# Fitting a nanobody to phosphoenolpyruvate--glycerone phosphotransferase

Target sequence: MVGLLIVSHSRKAAEGIFELAVQMAGKDHRIVAVGGMEDGSIGTDAIRICQGIKEANDGDGVVILADLGSGILSSQVAIDLLEEDIEVVIADAPILEGAVGAAVQAAIGGTLKEVAEAAEEAKQLSKLM

Starting nanobody: QVQLVESGGGLVQAGGSLRLSCAASGFTSSISDMAWFRRAPGKEREFVAAIYWGSGSTFYTDSVKGRFTISRDHAKNTVSLQMNSLRPEDTAVYYCAAGTDDIARGLYGVYWGQGTRVTVSA

The site on this phosphotransferase centers on a helix running from G69 to L81, flanked by H9, L68, E83 and the stretch from T44 to I47. The nanobody meets it with its binding loops (CDR1, CDR2 and CDR3) and part of its framework. Numbering is sequential along each chain and follows no antibody scheme. All structures here are computed, so every effect on binding is a prediction rather than a measurement.

## The CDR3 loop

Problem: What does D101L, in the binder's CDR3, do?

Solution: The predicted effect is negative. D101 hydrogen-bonds to target H9 and S70, including the S70 backbone, and rests against H9 and L68. Leucine's side chain cannot form those bonds, which may be why the mutant cannot be placed reliably on the target.

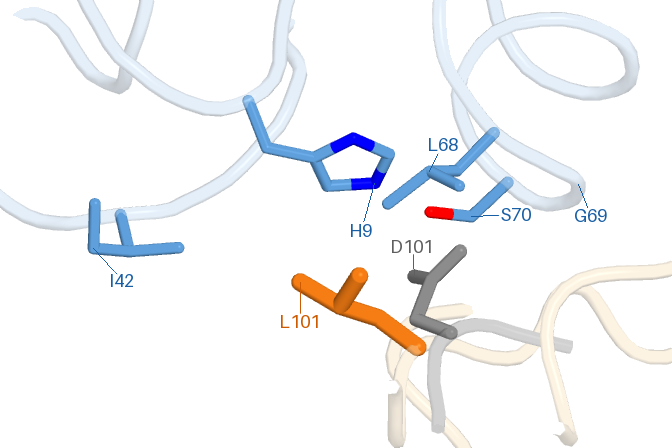
D101L beside target H9, L68 and S70, with the old side chain gray, the new one orange and target residues blue. Each close-up shows one of several predicted models, with close polar atoms joined by dashes; the discussion ignores those that don't recur across predictions.

Problem: How does G109S, further along CDR3, fare?

Solution: This swap has a negative predicted effect. Binder G109 only grazes target G69, and with serine the binding geometry becomes uncertain. The loop may need glycine's small size or backbone freedom.

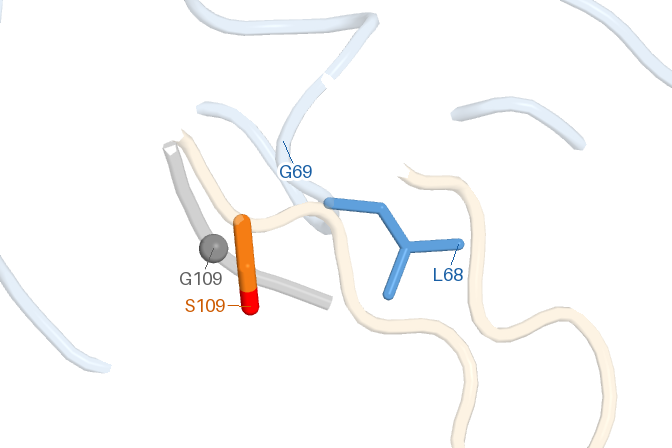
G109S near target L68 and G69, with the mutant overlaid on the earlier design's pose.

Problem: What follows from T100H, which puts a ring into CDR3?

Solution: The predicted effect is neutral. T100 shares a backbone hydrogen bond with target G69, whereas histidine merely brushes G69 and S70. The binder also loses some packing against target H9, L68 and Q76, perhaps offset as its Y52 gains packing and a hydrogen bond with target T44. The swap is not kept.

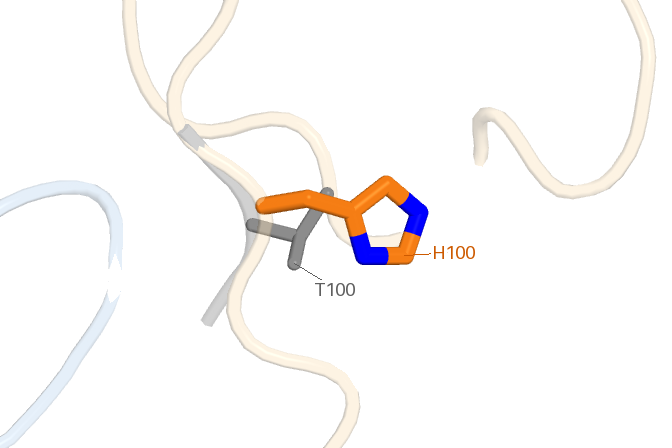
T100H, with no target residue near enough to be drawn.

Problem: What happens with D101Q, a longer, uncharged polar side chain?

Solution: The effect is predicted to be negative. No dependable binding arrangement emerges. Glutamine can form hydrogen bonds, so the network around target H9 and S70 may require aspartate's charge or shorter reach.

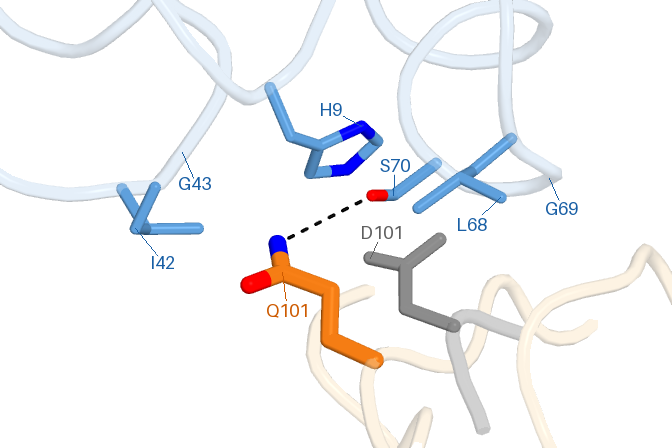
D101Q among target H9, L68, G69 and S70.

## CDR2 and CDR3 along the helix

Problem: How does Y52N/V110F, spanning CDR2 and CDR3, compare?

Solution: The pair's predicted effect is negative. Binder Y52 hydrogen-bonds to target S74 and the A46 backbone, while V110 lies against target G69, I72 and L73. The mutant's placement is uncertain. Asparagine may be too short or phenylalanine too bulky, but the swaps cannot be judged separately.

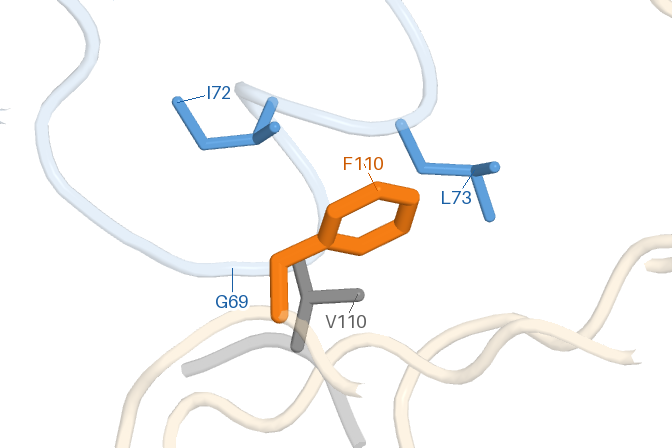
V110F beside target G69, I72 and L73.

Problem: What about F59W/D101V, in the same loops?

Solution: Together they have a negative predicted effect. Binder F59 normally covers target I47, V77 and L81, but this mutant finds no convincing fit. Valine removes D101's polar group and tryptophan adds bulk, and either could contribute.

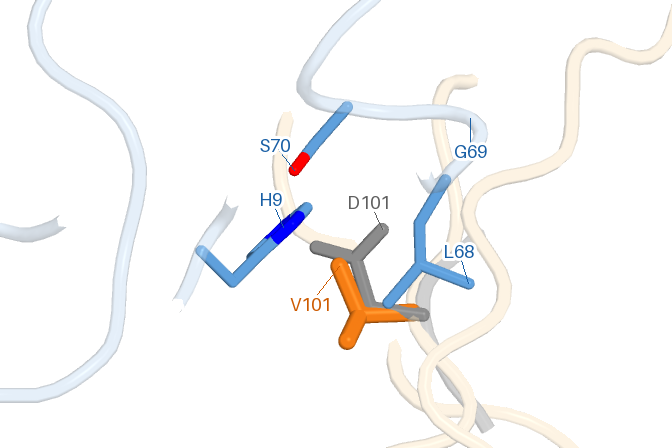
D101V near target H9, L68 and S70, with the mutant overlaid on the earlier design's pose.

## Around target L68 to S74

Problem: What does D33I, in CDR1, change?

Solution: The predicted effect is strongly positive, making this the best design so far. Like aspartate, isoleucine sits against target S70 and L73, and binder A97 now meets L73 too. Burying a charge beside leucine is costly, so a hydrocarbon side chain probably suits this spot better.

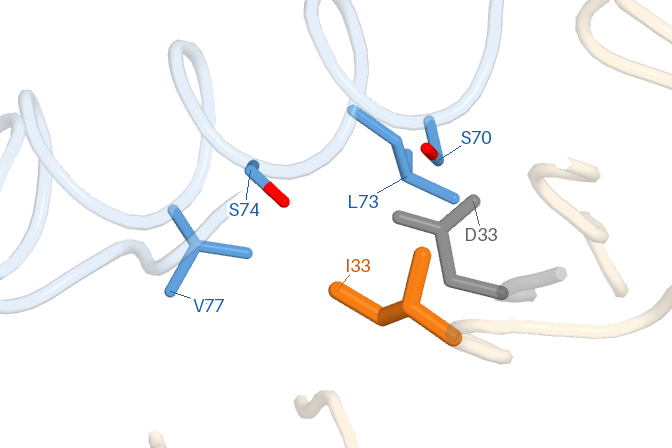
D33I facing target S70, L73, S74 and V77.

Problem: With I33 carried forward, how does T100E in CDR3 fare?

Solution: Its predicted effect is negative. In this design T100 only skims target S70, and glutamate only skims G69. Binder S32 gains a hydrogen bond to S70, but binder Y108 loses its backbone bond to G69, suggesting a less favorable seating of the loop.

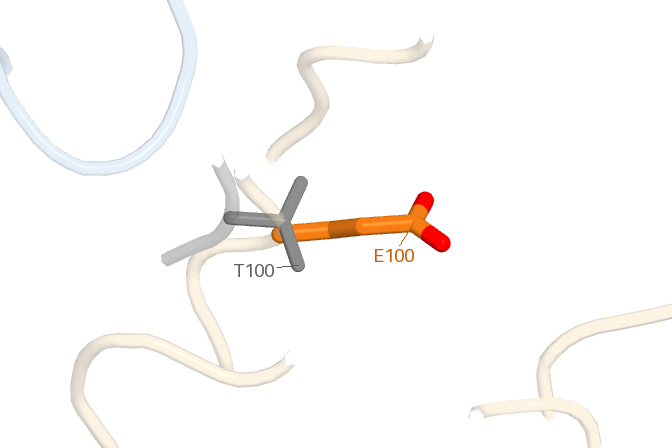
T100E, with no target residue within drawing range.

Problem: What comes of Y52N/Y108F, replacing tyrosines in CDR2 and CDR3?

Solution: A large negative effect is predicted, and the complex is no longer modelled reliably. Asparagine probably cannot match Y52's reach to target A46 and S74. Phenylalanine could in principle retain Y108's packing on target L68 and backbone bond to G69, which points toward Y52N without isolating it.

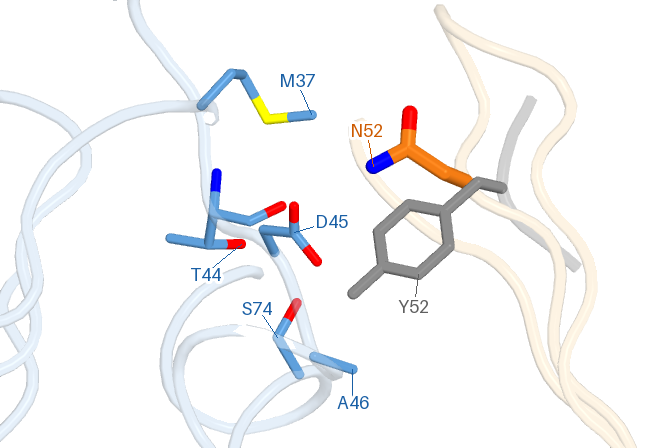
Y52N near target T44, A46 and S74.

Problem: How does CDR3 respond to I103P?

Solution: The predicted effect is positive, and P103 joins I33 in the best design so far. Proline keeps isoleucine's contact with target L68. Binder T100 regains its backbone bond to target G69, and D101 adds packing against target S70. Proline restricts the backbone and may steady a suitable loop shape.

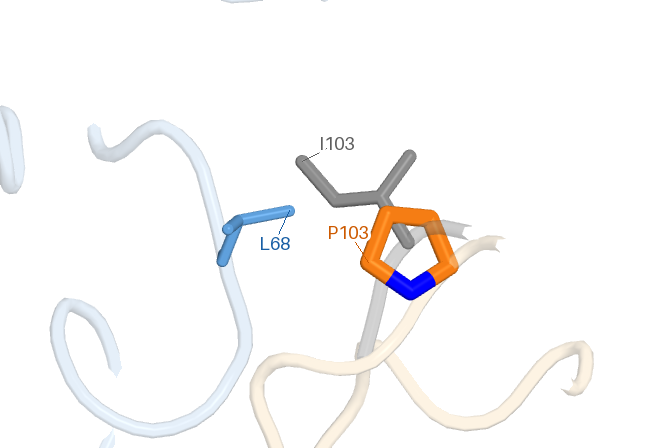
I103P beside target L68, with the old binder overlaid on the new pose.

Problem: What does I33F, an aromatic swap in CDR1, do?

Solution: The predicted effect is strongly negative. Isoleucine nestles against target S70 and L73, whereas phenylalanine leaves the binder without a credible placement. Hydrophobicity alone seems insufficient, and the ring is probably too large.

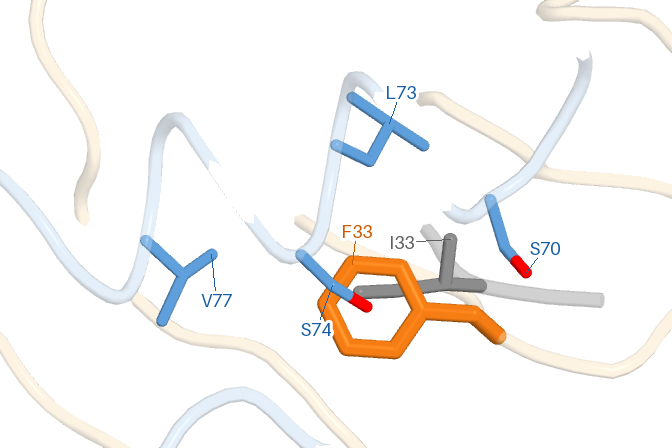
I33F facing target S70, L73, S74 and V77.

Problem: How does S32A/V110I, in CDR1 and CDR3, turn out?

Solution: This mutant has a negative predicted effect. Binder residue 32 makes only glancing contact with target S70 either way. I110 retains valine's packing on target I72 and L73 but loses G69. That loss may matter, though neither swap is tested alone.

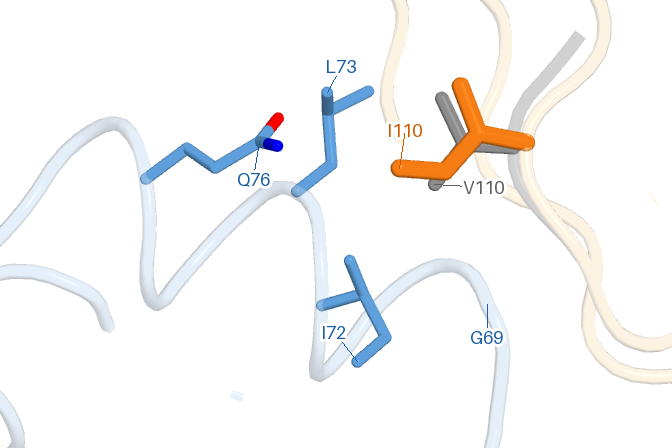
V110I alongside target G69, I72, L73 and Q76.

## The patch at target I47, V77 and L81

Problem: What does the CDR2 swap F59W do by itself?

Solution: Its predicted effect is large and negative. Tryptophan touches target I47, V77 and L81 just as phenylalanine does, so the contacts do not explain the result. Crowding by the larger ring is one possibility.

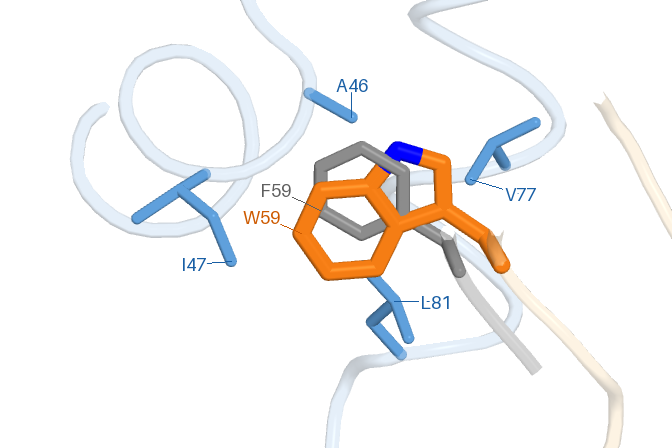
F59W beside target I47, V77 and L81.

Problem: And what of F59L/D102N, in CDR2 and CDR3?

Solution: The predicted effect is positive, and both swaps enter the best design so far. L59 keeps only the contact with target I47, while residue 102 has no lasting target contact before or after. Framework F47 gains packing on target L81 and a backbone hydrogen bond to D80. Meanwhile binder T61 loses its bond to D80, and binder D62 approaches the like-charged target E83. Leucine may let the framework settle differently, or removing D102's charge may help; neither can take the credit alone.

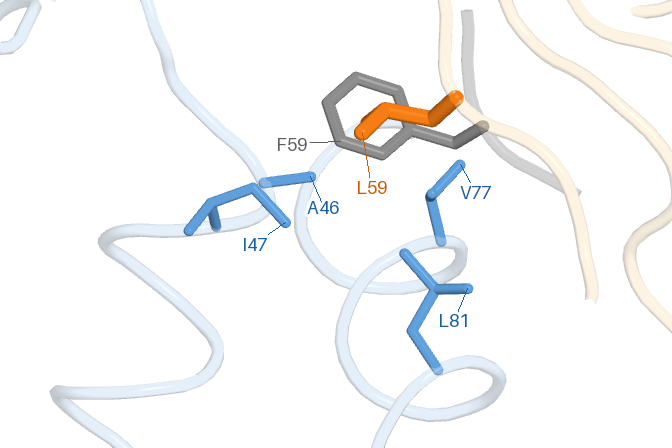
F59L beside target I47, V77 and L81.

## CDR3 at target H9 and G69

Problem: How does D101T, a small polar swap in CDR3, fare?

Solution: A strongly negative effect is predicted. Threonine still lies against target H9 and L68, but aspartate's hydrogen bonds to H9, S70 and the G69 and S70 backbone disappear. A new backbone bond from binder T100 to S70 apparently cannot compensate. Aspartate probably excels here because a carboxylate suits the exposed backbone NH groups at the start of a helix.

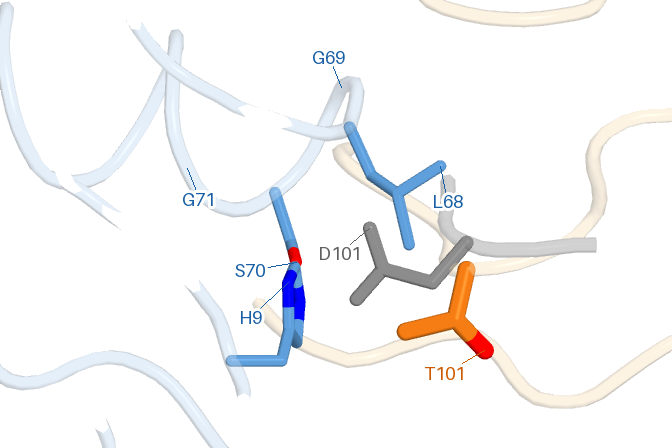
D101T among target H9, L68, G69 and S70.

Problem: What happens when Y108S removes a ring from CDR3?

Solution: The predicted effect is neutral, and tyrosine stays. In this design Y108 holds target G69 through a backbone hydrogen bond, which serine preserves, so the ring seems to add little.

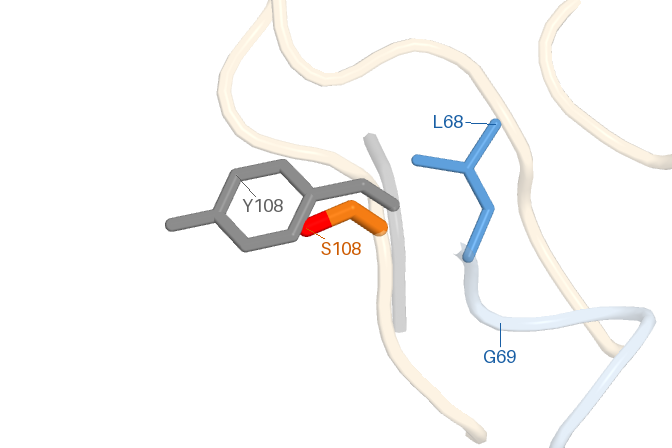
Y108S near target L68 and G69.

## What this target wants

The best design overall carries D33I/F59L/D102N/I103P. It is predicted to bind far better than the starting nanobody, and its interface is modelled with confidence.

Final nanobody: QVQLVESGGGLVQAGGSLRLSCAASGFTSSISIMAWFRRAPGKEREFVAAIYWGSGSTLYTDSVKGRFTISRDHAKNTVSLQMNSLRPEDTAVYYCAAGTDNPARGLYGVYWGQGTRVTVSA

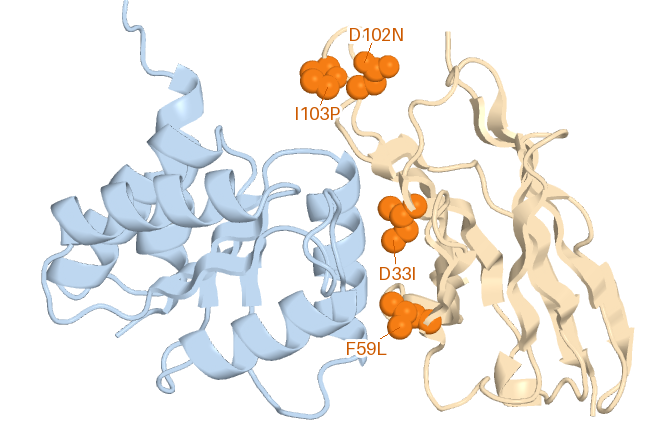
The final complex, with the target pale blue, the binder pale orange and side chains that differ from the start as orange spheres.

The predictions favor a polar anchor beside closely fitted hydrophobic packing. The anchor is binder D101, bonded to target H9, G69 and S70. Nearby, they favor proline at binder position 103 against target L68, with backbone bonds from positions 100 and 108 to G69.

Along the helix, they favor medium-sized aliphatic side chains: binder I33 and V110 against target L73, and L59, tested only alongside N102, against target I47. Binder Y52 supplies a long reach to target A46 and S74, while framework F37 and F47, never varied, cover the helix from L73 to L81.

The predictions argue against replacing the binder's D101, placing a charge like aspartate's or a phenyl ring at 33, and introducing tryptophan at 59, glutamate at 100 or serine at 109.